Engineer: The target is a CBS domain-containing protein from Nitrospirota, possibly just one domain of it: MAGSGGPIQRPLAMMMRPITRTVHPDDTLLAVARQLRDARVGAMLVADHGDYVGIVSEADLVRKAMASGAAAEQVMARSVMSAPVMTIDIARSAHEASDVMAERGIRHLVITEEGRVVGMISVRDLLRYFKNWGTL

The starting binder is this nanobody: QVKLEESGGGLVQAGRSLRLSCAASEHISRFTAMGWFRQAPGKERESVAVILIIRDSTSYADSVKGRFTISRDNAKKTLYLQMNSLKPEDTAVYYCAANVVGPEPHTSWGQGTQVTVSS

Predicted structure:
Amino acid sequence: MAGSGGPIQRPLAMMMRPITRTVHPDDTLLAVARQLRDARVGAMLVADHGDYVGIVSEADLVRKAMASGAAAEQVMARSVMSAPVMTIDIARSAHEASDVMAERGIRHLVITEEGRVVGMISVRDLLRYFKNWGTL
Amino acid sequence: QVKLEESGGGLVQAGRSLRLSCAASEHISRFTAMGWFRQAPGKERESVAVILIIRDSTSYADSVKGRFTISRDNAKKTLYLQMNSLKPEDTAVYYCAANVVGPEPHTSWGQGTQVTVSS
């Protein structure tokens, strides 16, 4: 099959970041914000009992908490996270990942291999890839 | 800054073999993935073979499955591509690439090595 993995196999492997930090659904948004700041990332996976149950982003903090006037110490990650986690298989192209992000209005995707989470990419990762490989 | 240097390219007859090497300036534990890519004149760059370092998982383009083998030698900081049963359509510039982790994550690319397969 001349699928998405045709001319470029596993381009997502070449741009993805490892998952080194997660937050808990019961973490306050203040704790989440500090984790995002310290890790210098725009989103973090939410993990519970060994499962990835959602993703919380800087956009979530702004749109779902700050815009409502909620105190960061009183709101939990579970209340603002996007669930279930949006994934893309590692064999898909960078263009497919870009299309998913644009169509769904999201800036981060989780990369899977045979259903297992192996990494995460952001819009910034895709921009770096397209800059180095030509076509945007 | 991680540097990658390819070697082993050249002119070969169809049906013969070549082995490409990619020497890295850093230990392979600095990478989540490495791979070989190629670009023929007038065509887009395509992946040939990719290895996930942590999972030691490999994948190959359909056009090279069964003929090409990616491997690595951690002690030598070297990635290899064994290319058997070469065909004229394998003619391209071959690039080594690594997905580097760390404080400034990036994809590092080699300068490329030419492989030309004559019929």

How does it sit on the target?

Analyst: The structures and outcomes here all come from a structural model, so they are plausible but unverified predictions. Numbering runs sequentially along each chain, not by an antibody scheme.

The binder gathers around a short helix, target A13 to M15, and its flanking loops. From CDR1, T32 touches target P18 and A33 touches target A13. In CDR3, N99 hydrogen-bonds to the backbone of target A13 and M16, and T107 to that of M14. In CDR2, L52 meets target I90, R55 forms a salt bridge with target E113, and S59 hydrogen-bonds to target R10. Framework residues F37 and W109 lie against target W133.

Engineer: Take T to V at position 32 of the binder. Does binding go down?

Analyst: No, predicted binding rises sharply, and this becomes the running best. T32 touches only target P18, whereas V32 reaches target M16 too. Valine has threonine's shape with a methyl in place of the hydroxyl, which probably suits these nonpolar neighbours. Elsewhere, binder R55 gains a salt bridge with target E114, and binder P105 meets target R17.

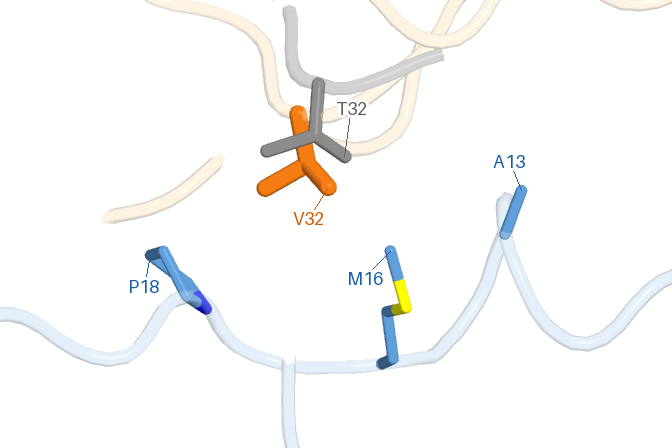
T to V at position 32 near target A13, M16 and P18, with the old side chain gray, the new one orange and target residues blue. Here and below, any dashes link polar atoms that lie close in one sampled model; only those that persist from model to model count as bonds in the text.

Engineer: With V32 in place, is S to H at position 59 likely to hurt the interaction?

Analyst: No, it is expected to help, and H59 joins the running best. In the V32 design, S59 has no lasting contact. Histidine rests against target E113 and hydrogen-bonds to it, so its longer reach likely explains the gain. Binder E46 also meets target P7, although R55 loses its bridge to target E114.

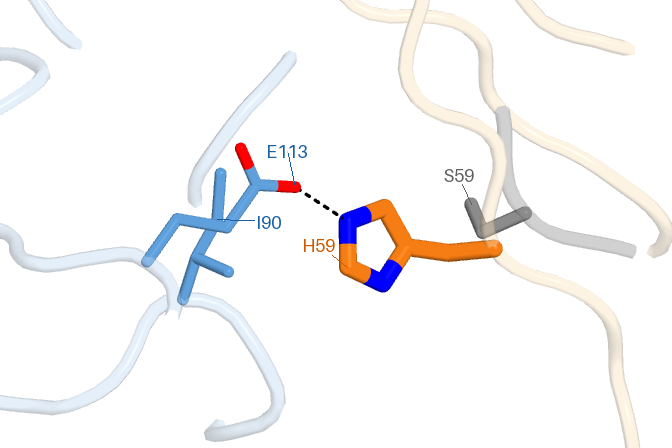
S to H at position 59, with target I90 and E113.

Engineer: Is the variant with S to F at position 29 a stronger binder than the running best?

Analyst: No, it is predicted to be equivalent, so S29 stays. Neither side chain keeps in contact with the target at this CDR1 position, and the aromatic ring appears to have nothing to bury itself against.

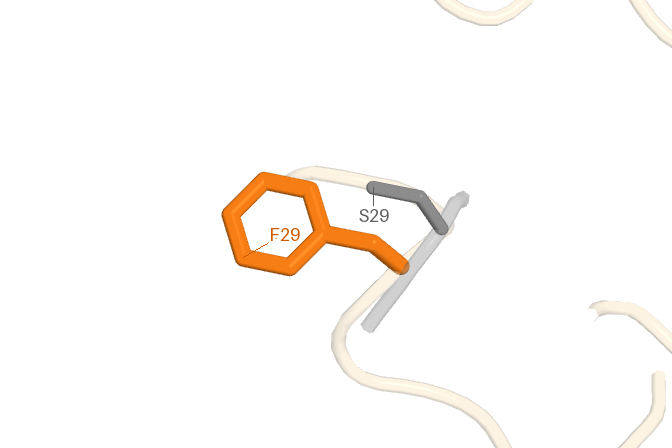
S to F at position 29, with no target residue close enough to draw.

Engineer: Explain the combined effect of V to F at position 32, A to L at 33, L to Y at 52 and N to M at 99.

Analyst: They severely impair predicted binding, and none is kept. In the running best, these residues cover target A13, M14, M16, P18 and I90, with N99 bonding to the backbone. The variant has no reliable placement on the target. Added bulk and lost hydrogen bonds are plausible causes, but this step cannot single out a mutation.

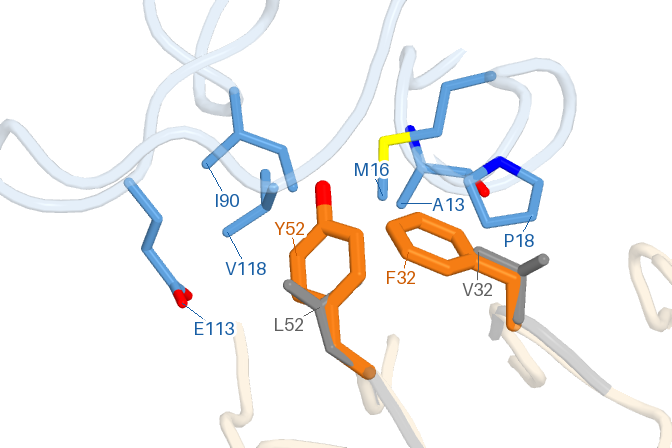
L to Y at position 52 and V to F at 32, laid onto the earlier pose, with target A13, M16, P18, I90, E113 and V118.

Engineer: How would binding shift with A to S at position 98?

Analyst: It would likely weaken, so A98 remains. Alanine and serine both just graze target M14, and binder E46 loses touch with target P7. The local contacts offer little explanation.

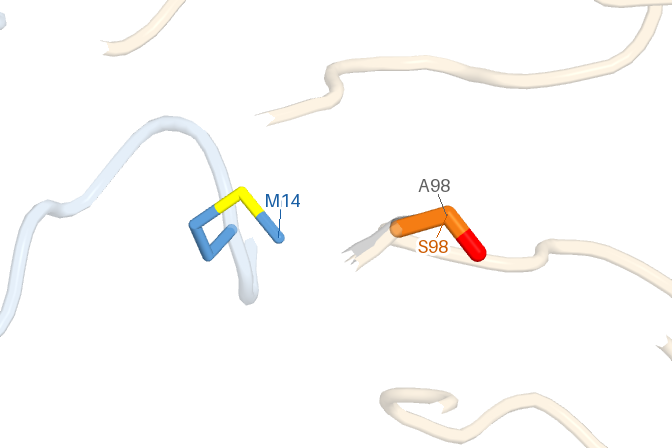
A to S at position 98, beside target M14.

Engineer: Does binding drop after G to M at position 35?

Analyst: No, it stays about level in the model, and the running best is unchanged. G35 only brushes target M14, while methionine settles against A13 and M14. Binder N99 adds a hydrogen bond to the backbone of target M14, and binder W109 also touches that residue. There seems to be room here, but more contact does not guarantee a gain.

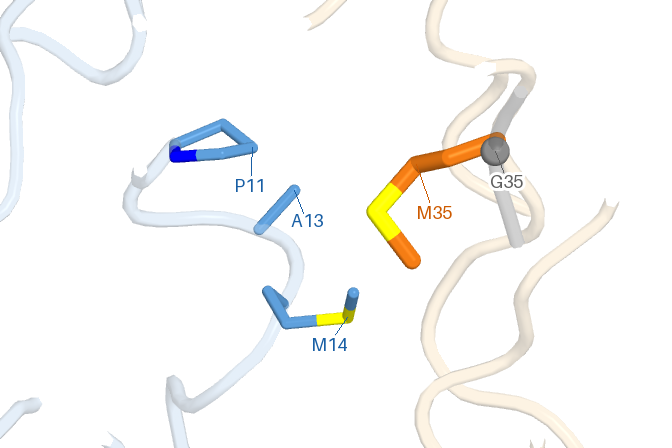
G to M at position 35, with target P11, A13 and M14.

Engineer: Is V to M at position 32 likely to harm the interaction?

Analyst: No, the predicted interaction is about the same, and V32 stays. Methionine keeps the contacts with target M16 and P18 and adds R17. Since both residues outdo threonine, nonpolar character probably matters more here than extra length.

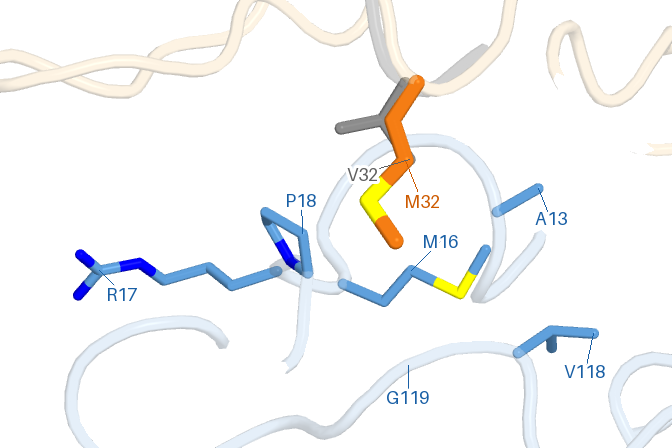
V to M at position 32, with target A13, M16, R17, P18, V118 and G119.

Engineer: Does A to V at position 33 make a stronger binder than the running best?

Analyst: No, a far weaker one by prediction, so it is dropped. A33 sits directly against target A13, and with valine the model finds no convincing binding arrangement. The space probably fits only a very small side chain, which would also count against leucine in the earlier combination.

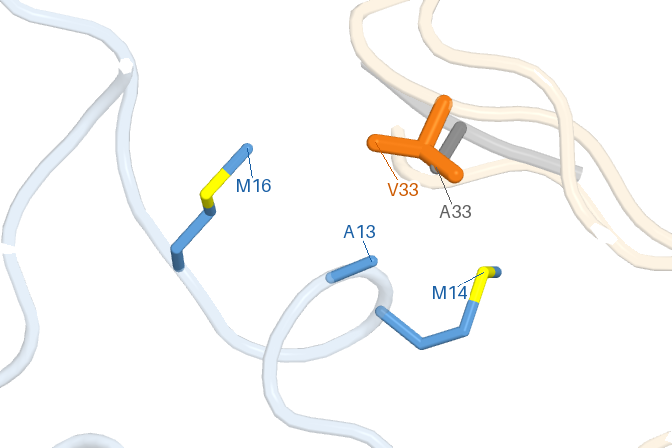
A to V at position 33, with target A13, M14 and M16.

Engineer: Explain what A to W at position 97 does to binding.

Analyst: It greatly impairs modelled binding, and A97 is retained. Alanine scarcely reaches target M14, while tryptophan presses against A13 and M14. However, the binder shifts, losing the contact of its E46 with target P7 and the backbone hydrogen bond between its S47 and target I8. The large ring seems to wedge the partners out of register.

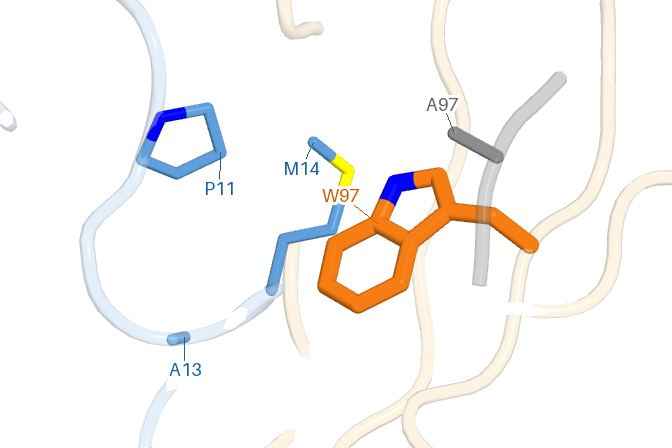
A to W at position 97, with target P11, A13 and M14.

Engineer: How would binding change if the binder took on H to N at position 59?

Analyst: It would be expected to weaken, so H59 stays. Histidine touches and hydrogen-bonds to target E113, but asparagine holds no steady contact. Like serine, it can donate a hydrogen bond, which suggests that histidine's reach and ring shape are needed as well.

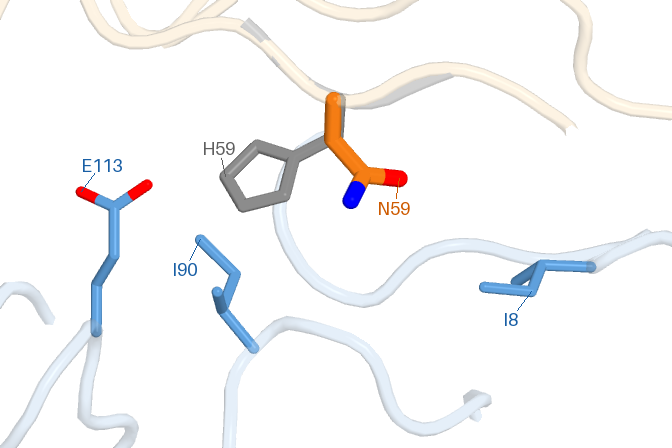
H to N at position 59, with target I8, I90 and E113.

Engineer: After N to R at position 99, does binding go down?

Analyst: Yes, predicted binding falls steeply, and N99 is kept. Asparagine hydrogen-bonds to the backbone of target A13 and M16. Arginine bonds to that of M15 and M16 and lies along M14 and M15, but loses the bond to A13. A compact, neutral amide probably matches this end of the helix better than a long, charged chain.

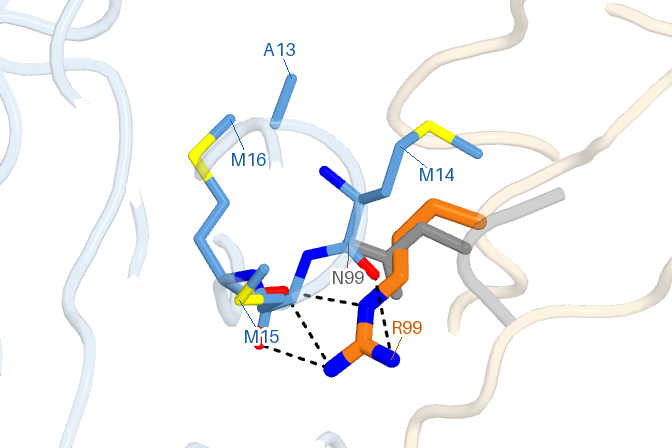
N to R at position 99, with target A13, M14, M15 and M16.

Engineer: Is A to L at position 98 likely to hurt?

Analyst: Yes, it is predicted to hurt, and it is set aside. Leucine, like alanine, hardly meets target M14, while binder E46 loses target P7 and binder L52 loses target I90. With both polar serine and bulky leucine faring worse, alanine may help hold the base of CDR3 in shape, though the contacts do not establish that.

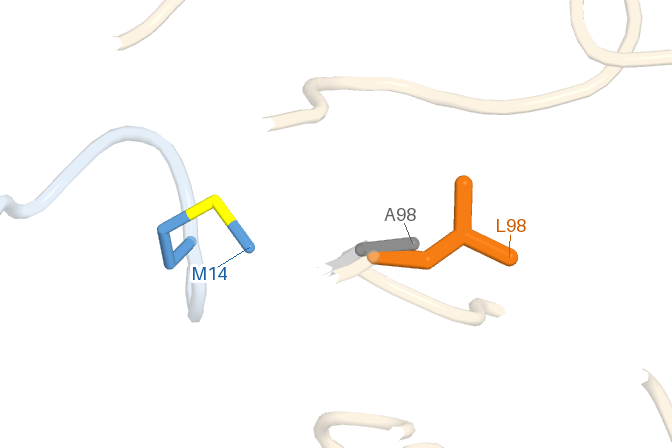
A to L at position 98, beside target M14.

Engineer: Take R to S at position 30, H to S at 59, E to D at 104 and T to V at 107. Is that variant stronger than the running best?

Analyst: No, it is computed to be weaker and is not carried forward. Positions 30 and 104 have no stable contact before or after. Position 59 trades target E113 for Q9 and R10. V107 touches target M14 but gives up threonine's backbone hydrogen bond there and its contact with target Y129. The binder also shifts toward target Q9 and R10, losing contacts with P7, I8 and P11. Removing H59 is a reasonable suspect given the earlier steps, but its share is not isolated.

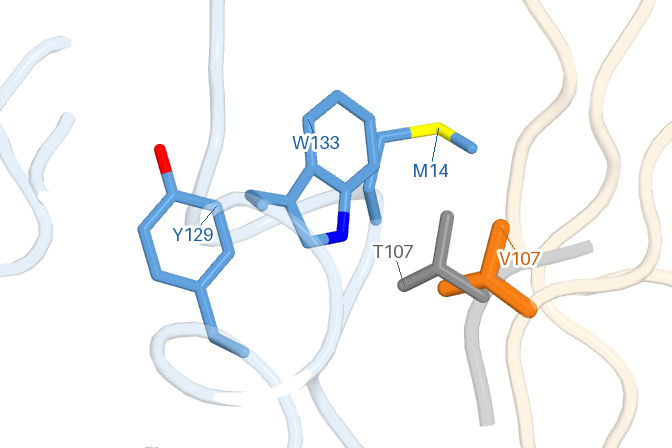
T to V at position 107, with target M14, Y129 and W133.

Engineer: Explain what L to V at position 52 does.

Analyst: It leaves predicted binding roughly unchanged, so L52 stays. Leucine nestles against target M16 and I90, whereas the shorter valine only skims them, along with A13 and E113. Binder R55 regains its salt bridge with target E114, which may offset the looser fit.

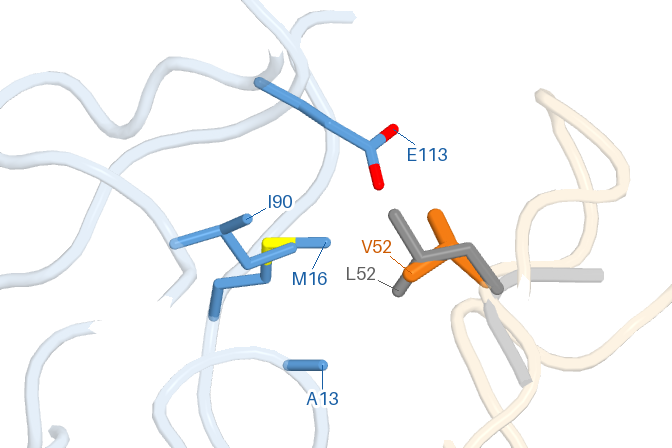
L to V at position 52, with target A13, M16, I90 and E113.

Engineer: How would binding shift with N to M at position 99 alone?

Analyst: It would likely weaken drastically, and N99 remains. The model can no longer place the binder with confidence. Methionine's side chain cannot replace asparagine's hydrogen bonds to the backbone of target A13 and M16. Together with the arginine result, this suggests the site needs both short length and precisely placed polar groups.

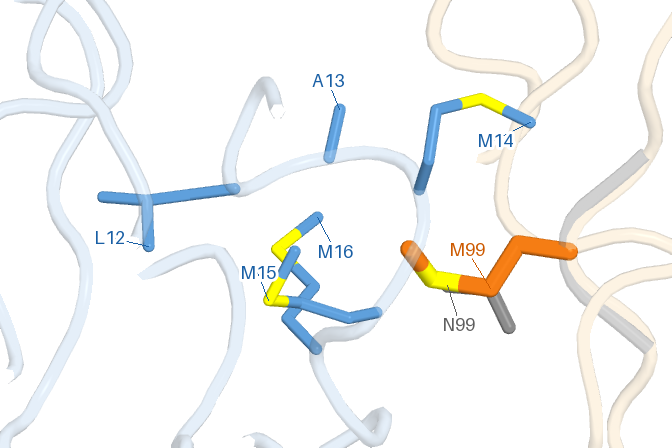
N to M at position 99, laid onto the earlier pose, with target L12, A13, M14, M15 and M16.

Engineer: Consider G to M at position 35, R to F at 55, G to T at 102 and T to V at 107. Does binding go down?

Analyst: No, predicted binding goes up, and all these mutations enter the running best. M35 again fills in against target A13 and M14. R55 has a salt bridge with target E113 but sits near the like charge of target R116. F55 gives up both and lies against target R116 and V118. Position 102 still makes no lasting contact. V107 loses threonine's hydrogen bond but touches target M14 and Y129. Binder H59 also gains target I90, and N99 bonds to the backbone of target M14.

Relieving charge repulsion and adding nonpolar contact may both help, but no single mutation earns the credit. M35 alone is neutral, and V107 also appears in a combination that fares worse.

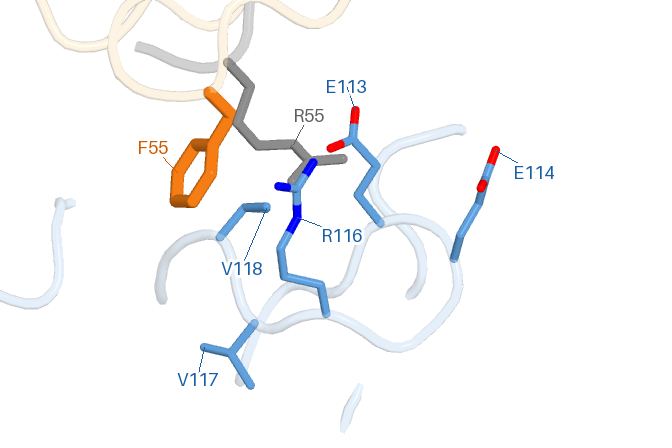
R to F at position 55, with target E113, E114, R116, V117 and V118.

Engineer: Which design is best overall?

Analyst: The one just described, carrying V32, M35, F55, H59, T102 and V107. It is predicted to bind far better than the start, with a confidently modelled interface: QVKLEESGGGLVQAGRSLRLSCAASEHISRFVAMMWFRQAPGKERESVAVILIIFDSTHYADSVKGRFTISRDNAKKTLYLQMNSLKPEDTAVYYCAANVVTPEPHVSWGQGTQVTVSS

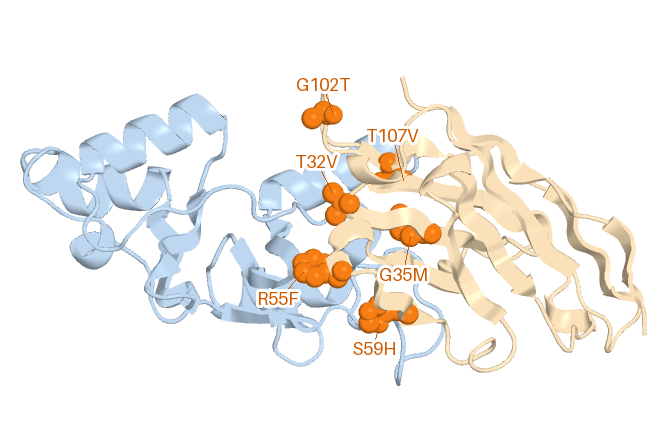
The whole final complex, with the target pale blue, the binder pale orange and the side chains that differ from the start as orange spheres.

Engineer: What does this target want from a binder?

Analyst: The predictions favor a close fit around target A13 to P18. On the binder, that means asparagine at 99 to hydrogen-bond to the target backbone, alanine at 33 against target A13, and valine or methionine at 32 against target M16 and P18. Histidine at 59 is favored for reaching target E113, while position 52 accepts leucine or valine. M35, F55 and V107 add nonpolar contact around target M14, V118 and Y129, though their benefit is supported only as a group that includes T102.

The predictions argue against enlarging 33, putting tryptophan at 97, swapping A98 for serine or leucine, or trading N99 for a long side chain. Extra contacts appear to be worth little when they disturb the way the binder sits.